Student: Which surface of the target does this nanobody cover? The target is fructose-bisphosphate aldolase from a Pseudomonadota bacterium: MTTLDLENGRLTDDSVETLRQHTDMLACQCPGKLLEILDSIRSFTDYSNSCIVQYPADAQTHVWLRTAAQNLDKLLCGTVMQLARMEGFVDDNNQLIPRAK
The starting binder is: QVQLVESGGGLVQAGDSLRLSCAASGRIFRRYYDGWFRQALGKEREFVAVIITSIGYTYYTDSVKGRFTISRDNAKNTVYLQMNSLKPEDTAVYYCARLSLMDTDKFYEPEQYNYWGQGTQVTVSS

Computed backbone of the complex, before any changes:
């Protein structure tokens, strides 16, 4: 039994990878497409962190952009988890539901 | 969990080159920072270089810019530090480290890193 973990409303990187491996076996690609968007948001957060260091005169703008990306991350993680519940592969306790076999 | 093992240290003369390797094993993540730190005798551990794996960007402390290059082989899950034009001031124990926490610009601070190797000694004689 595998529980998907969130910190401050955002799926941990471990839980994203666990969910991705599970969703790659699905015929419907919507969950996988949402995880691709999440990857892009998290790459932007990483870029913002690099900009804070590299361009200190503009650090406040990049901190603001990082916060914006974190809020998008939270929204998308909520969307992914709700889709997973609607599709029946995650329960209300964030546990992956095993496939019949 | 991630285990990190450094190799490639040794005794060299000033002006020589040396390449350090850090082999990682265990869980593989898509986003993390791989860094090199060093600690000279009697000094605190200091930042040397980092690669931000999600975007491929690298950063170096000023004293090694132009001489050291950090790189990564994803197929081997190994990070390298190519050290050229070595100076006696580069003498230290070199540590590789991995930061898998999200959302920090503090990748130059050793306190942020989750995983550490045991270190490899680099000694540069004049």
């Amino acid at each position: 039994m595998t529980t998907l973990d969130l910190e401050n409303g955002r799926l941990t990187d471990d839980s994203v990878e666990t969910l991705r491996q599970h969703t790659d076996m699905l015929a419907c690609q919507c969950p996988g497409k949402l995880l691709e968007i999440l990857d892009s948001i998290r790459s932007f957060t990483d870029y913002s962190n690099s900009c804070i260091v590299q361009y200190p005169a503009d650090a406040q703008t990049h901190v603001w952009l990082r916060t914006a990306a974190q809020n998008l991350d939270k929204l998308l993680c909520g969307t992914v988890m709700q889709l997973a519940r609607m599709e029946g592969f995650v329960d209300d306790n964030n546990q992956l539901i095993p496939r019949a076999k | 969990q991630v285990q990190l093992v450094e190799s490639g240290g040794g005794l060299v003369q000033a002006g020589d080159s040396l390449r350090l390797s850090c082999a990682a094993s265990g869980r593989i993540f898509r986003r993390y920072y791989d860094g090199w730190f060093r600690q000279a005798l009697g000094k605190e551990r200091e930042f040397v270089a980092v690669i931000i794996t999600s975007i491929g960007y690298t950063y170096y402390t000023d004293s090694v810019k132009g001489r050291f290059t950090i790189s990564r082989d994803n197929a081997k899950n190994t990070v390298y530090l190519q050290m050229n034009s070595l100076k006696p001031e580069d003498t230290a124990v070199y540590y590789c480290a991995r930061l898998s926490l999200m959302d920090t610009d503090k990748f130059y601070e050793p306190e942020q890193y989750n995983y550490w190797g045991q270190g490899t000694q680099v000694t540069v004689s004049s």

Tutor: A largely helical one, with charged target residues such as Asp13, Asp14 and Asp46 alongside Tyr47, Asn49 and Val53. Numbering is sequential along each chain, not by an antibody scheme. All structures and binding effects here are computed, not measured.

Student: The first round mutates the binder with p.Phe29Ser + p.Leu101Asn. Phe29 in CDR1 rests against target Asp14, while Leu101 in CDR3 has no steady partner. What's the likely effect?

Tutor: Likely a large gain in binding, making this the baseline, our best design so far. Ser29 meets target Asp13, and Asn101 makes no lasting contact. Polar residues may suit this acidic patch, but neither mutation can be credited alone.

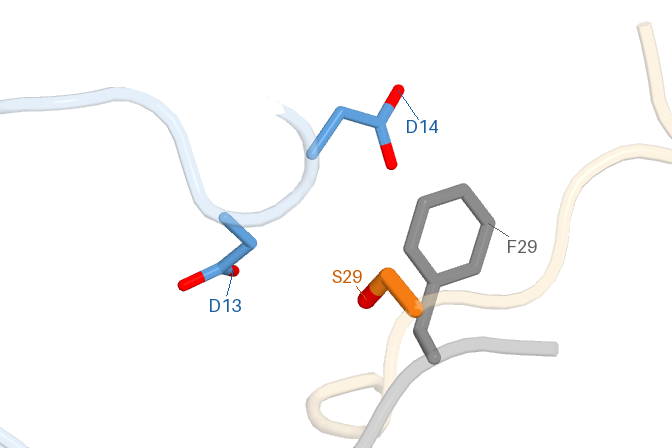
The p.Phe29Ser site, with the old side chain gray, the new one orange, and target Asp13 and Asp14 blue. The close-ups each come from a single predicted structure, whose polar contacts are dashed; the discussion ignores those that don't recur across predictions.

Student: In p.Phe107Ile, CDR3 loses a ring that lies against target Val53. True or false: variant and baseline bind about equally?

Tutor: False; the variant is predicted to bind worse. Isoleucine still reaches that valine, but perhaps covers it less well.

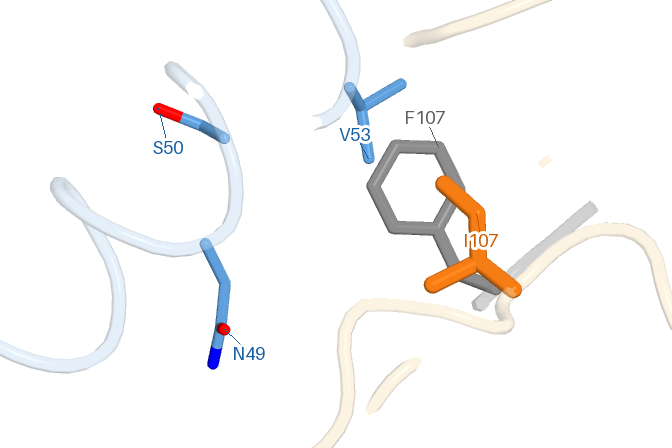
Binder p.Phe107Ile beside target Asn49, Ser50 and Val53.

Student: How would you classify p.Arg30Tyr + p.Arg31Lys? In CDR1, Arg30 forms salt bridges with target Glu17 and Asp39, and Arg31 with target Asp13 and Asp46.

Tutor: Strongly affinity-reducing, by prediction. The binder cannot be placed reliably, so its new contacts are unknown. Disrupted salt bridges are a plausible cause.

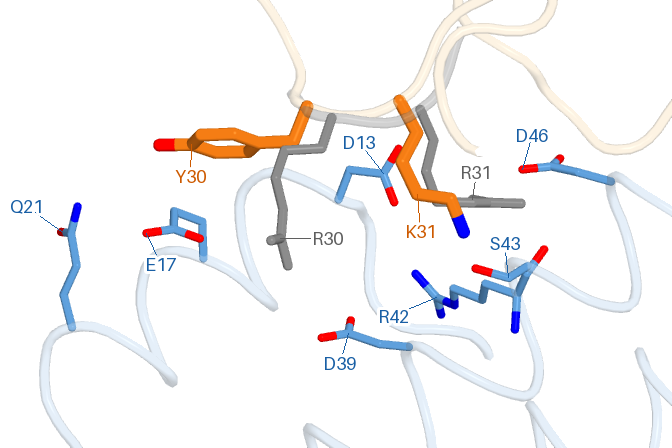
Binder p.Arg30Tyr + p.Arg31Lys near target Asp13, Glu17, Asp39 and Asp46.

Student: Asp103 in CDR3 pairs with target Arg10 and hydrogen-bonds to target Gln70. What should p.Asp103Asn do?

Tutor: Likely weaken binding. The neutral amide keeps only a hydrogen bond to that arginine, suggesting that the negative charge matters.

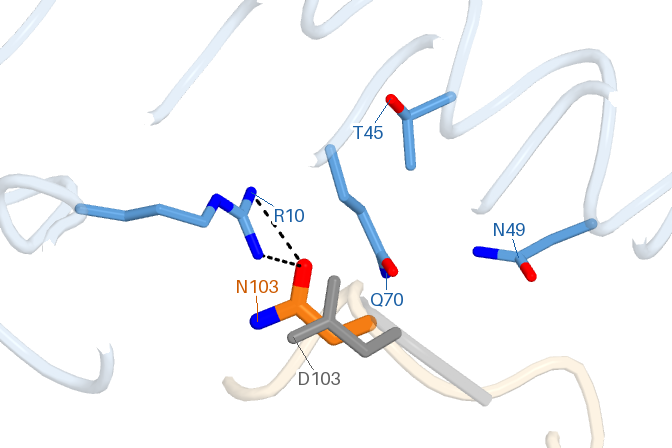
Binder p.Asp103Asn with target Arg10 and Gln70.

Student: The binder's Ile52, in CDR2, leans on target Ser50. Does p.Ile52Pro bind about as well as the baseline?

Tutor: No, it is predicted to bind far worse, and no trustworthy arrangement emerges. Proline restricts the backbone and may distort the loop.

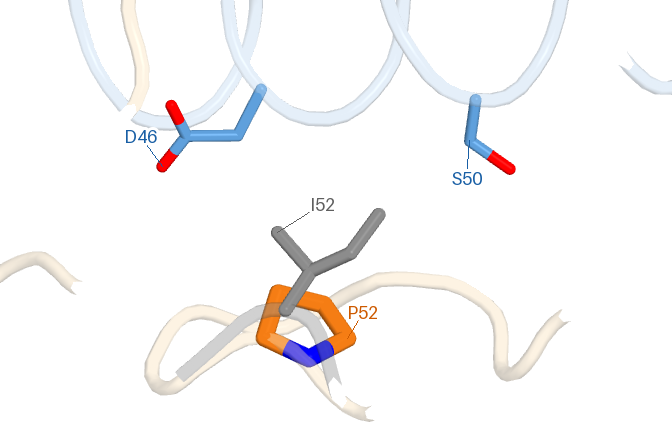
Binder p.Ile52Pro near target Asp46 and Ser50.

Student: Is p.Phe107Leu, again replacing the ring against target Val53, enhancing, reducing or neutral?

Tutor: Affinity-reducing in the model. Leucine keeps the contact, so being hydrophobic seems insufficient.

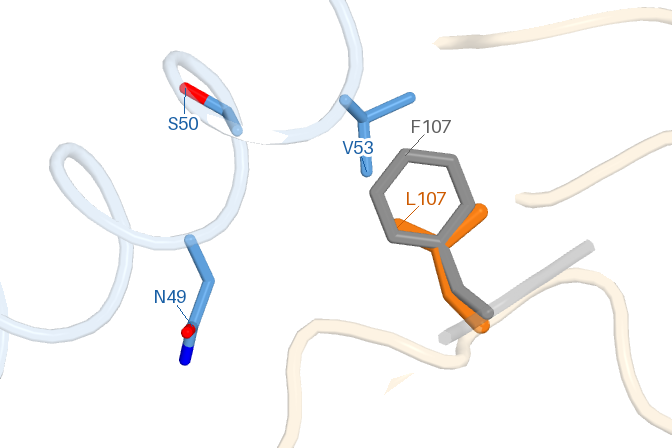
Binder p.Phe107Leu beside target Asn49, Ser50 and Val53.

Student: And the likely effect of p.Phe107Val at that same contact?

Tutor: Likely a loss in binding. Valine only grazes target Val53. All three aliphatic replacements fall short, which suggests that the broad, flat ring fits better.

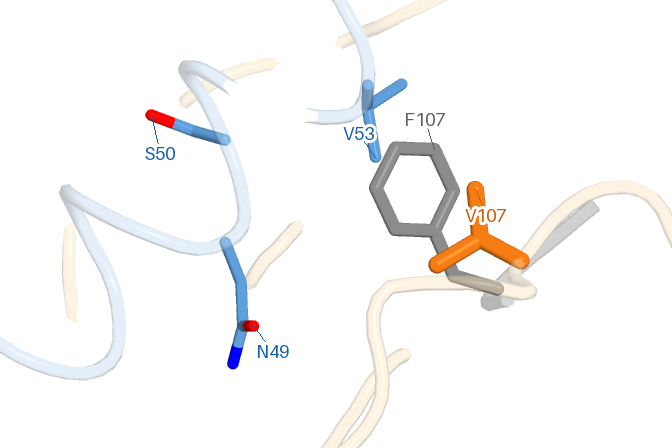
Binder p.Phe107Val beside target Asn49, Ser50 and Val53.

Student: Thr53 in CDR2 has no steady target contact. True or false: p.Thr53Ser leaves binding about equal?

Tutor: False; predicted binding improves, and this becomes the baseline. Ser53 has no partner either, but binder Ile28 gains contact with target Glu17 and Thr18, and binder Ser29 a backbone hydrogen bond to target Asp14. Some other packing disappears. The benefit is presumably indirect.

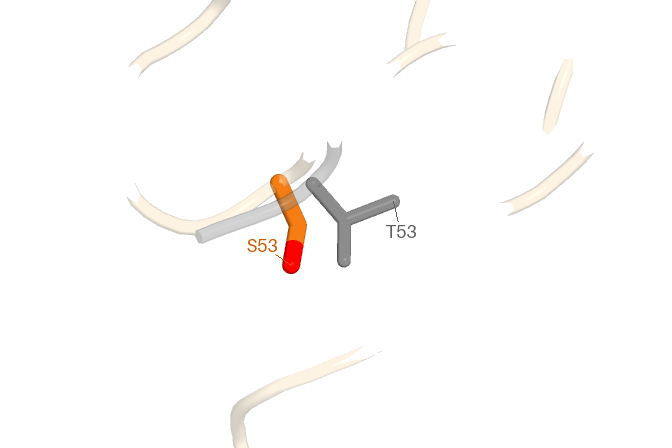
Binder p.Thr53Ser, with no target residue near enough to draw.

Student: Classify p.Arg31Lys + p.Tyr57Arg. Arg31 bridges target Asp13 and Asp46, and Tyr57 in CDR2 sits against target Ser50.

Tutor: Predicted to be strongly affinity-reducing, with no dependable placement. Lysine may not span both aspartates as arginine can, though both rounds containing it also carry another mutation.

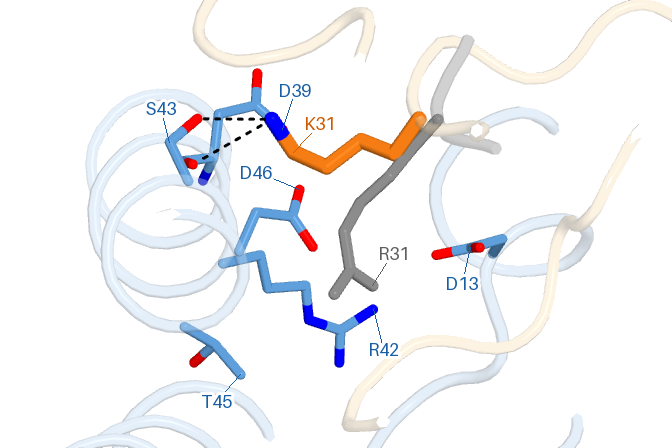
Binder p.Arg31Lys among target Asp13, Arg42 and Asp46.

Student: What's the likely effect of p.Arg30Lys + p.Asp103Asn? The old residues form salt bridges with target Glu17 and Arg10, respectively.

Tutor: Likely a large loss. Lys30 finds no stable partner, Asn103 only hydrogen-bonds to target Arg10, and neighboring CDR1 contacts vanish. The asparagine alone costs less on the earlier baseline, so the lysine probably adds harm.

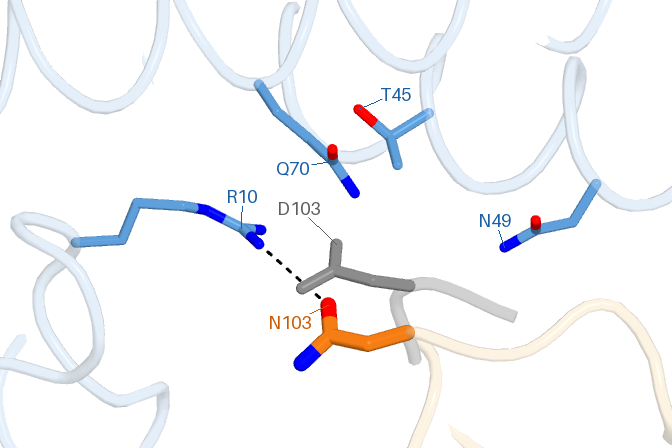
Binder p.Asp103Asn near target Arg10, Thr45, Asn49 and Gln70.

Student: Asp34 in CDR1 makes no lasting target contact. Is p.Asp34Met about equal to the baseline?

Tutor: No, it is expected to bind better and is carried forward. Met34 also lacks a target partner. Binder Ser54 gains contact with target Ser43, while the CDR1 contacts that accompany p.Thr53Ser drop away. These shifts don't clearly explain the gain.

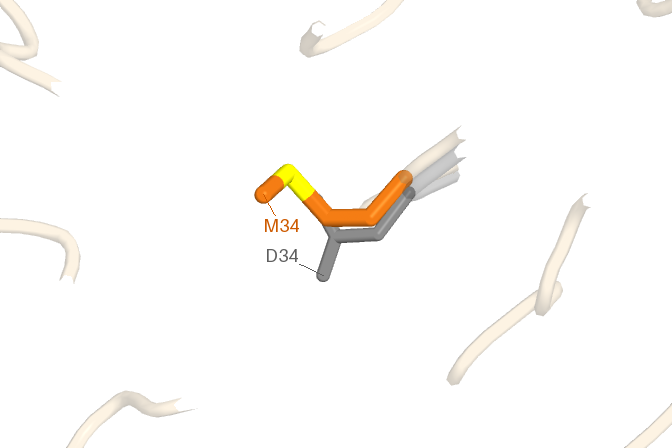
Binder p.Asp34Met, with no target residue close enough to show.

Student: Next door, Tyr33 lies against target Asp46 and hydrogen-bonds to it and to target Asn49. Which class does p.Tyr33Leu fall into?

Tutor: Strongly affinity-reducing, as modelled. Leucine makes no steady contact, probably because it lacks tyrosine's reach and hydroxyl group.

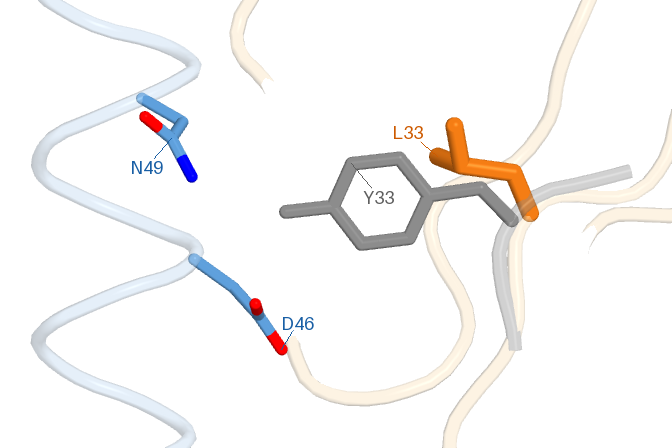
Binder p.Tyr33Leu facing target Asp46 and Asn49.

Student: Ile55 in CDR2 nestles against target Ser43, Asp46 and Tyr47. What should p.Ile55Val do?

Tutor: Likely weaken binding greatly. Valine, one carbon smaller, just brushes target Ser43 and Tyr47, and binder Tyr33 loses its hold on target Asp46. Isoleucine's bulk may help seat the surrounding residues.

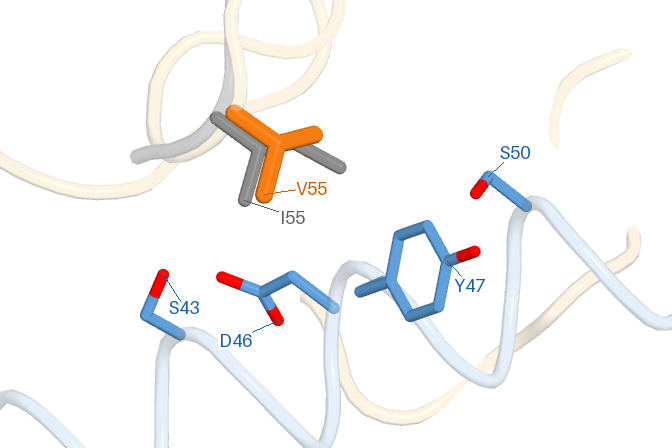
Binder p.Ile55Val beside target Ser43, Asp46 and Tyr47.

Student: Met102 in CDR3 has a backbone hydrogen bond to target Asn49. True or false: p.Met102Gly binds about like the baseline?

Tutor: False; it is predicted to bind better and becomes the baseline. Glycine loses that bond and only skims target Asp13. Its flexibility may let the loop settle more favorably.

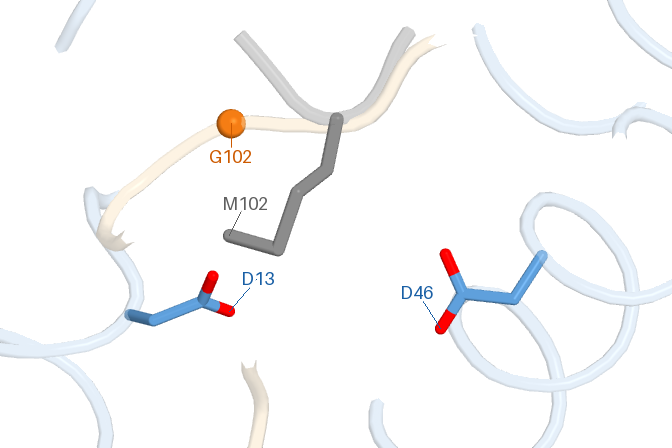
Binder p.Met102Gly near target Asp13 and Asp46.

Student: How would you classify p.Gly102Pro, replacing that glycine by target Asp13?

Tutor: Affinity-reducing, by prediction. Proline lightly touches target Asp13 and Asp46, while binder Asn101 loses hydrogen bonds that it makes to target Asp14 in the baseline. A stiffer backbone may pull this neighbor out of position.

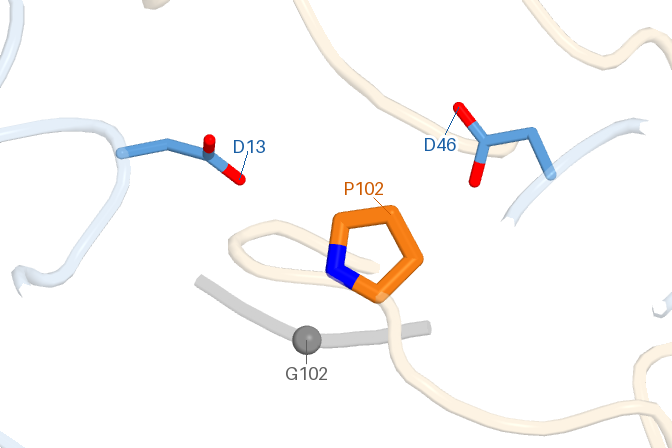
Binder p.Gly102Pro near target Asp13 and Asp46.

Student: So Asn101 now lies against target Thr12 and Asp14, bonding to the target's backbone at Asp13 and Asp14 and to the latter's side chain. What's the likely effect of p.Asn101Leu?

Tutor: Likely a large loss. The restored leucine merely grazes target Glu7 and Asp13. Its side chain cannot hydrogen-bond, which points to the amide's value in this baseline.

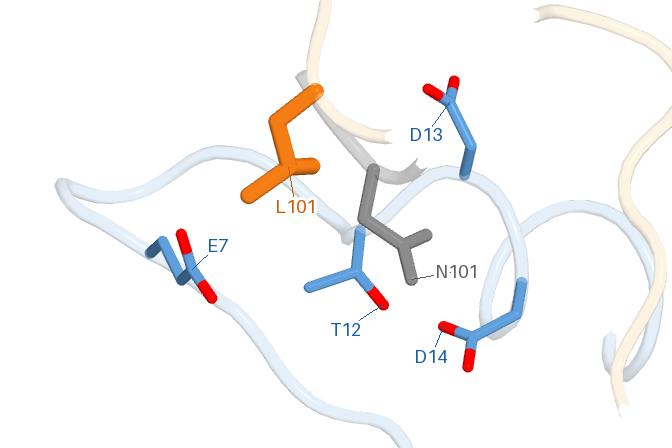
Binder p.Asn101Leu with target Glu7, Thr12, Asp13 and Asp14.

Student: Thr104 in CDR3 scarcely meets target Asn49. True or false: p.Thr104Ser binds about equally?

Tutor: True, as predicted, so the baseline stays. Serine's contact is just as marginal, and although binder Asp103 gains a hydrogen bond to target Asn49, the methyl group seems to matter little.

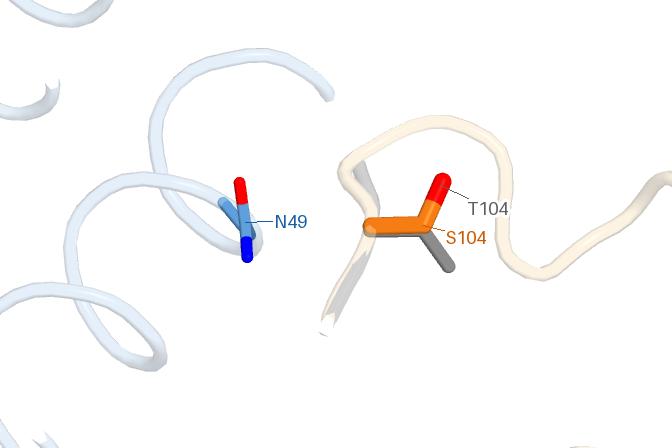
Binder p.Thr104Ser beside target Asn49.

Student: Which design is best overall?

Tutor: The one carrying p.Phe29Ser + p.Asp34Met + p.Thr53Ser + p.Leu101Asn + p.Met102Gly. It has a confidently modelled interface and is predicted to bind far better than the start: QVQLVESGGGLVQAGDSLRLSCAASGRISRRYYMGWFRQALGKEREFVAVIISSIGYTYYTDSVKGRFTISRDNAKNTVYLQMNSLKPEDTAVYYCARLSNGDTDKFYEPEQYNYWGQGTQVTVSS

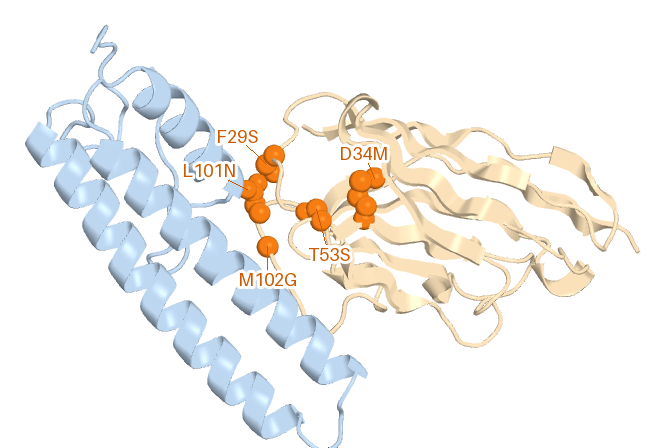
The final complex, with the target pale blue, the binder pale orange and the mutated side chains as orange spheres.

Student: What does this target want from a binder?

Tutor: The predictions favor complementary charges: binder Arg30 and Arg31 facing target Glu17, Asp13 and Asp46, and binder Asp103 facing target Arg10. The case for the two arginines rests on paired mutations. They also favor hydrogen-bonding side chains at binder Tyr33 and Asn101, the full bulk of binder Ile55, and the ring of binder Phe107 against target Val53. Binder Arg27 and Asp105 add salt bridges to target Asp14 and Arg66, though neither is varied.

Where the binder makes little direct contact, the predictions prefer Met34, Ser53 and Gly102. They disfavor proline at binder positions 52 and 102, leucine at 33 and 101, and even modest changes that trim Ile55, neutralize Asp103 or make Phe107 aliphatic.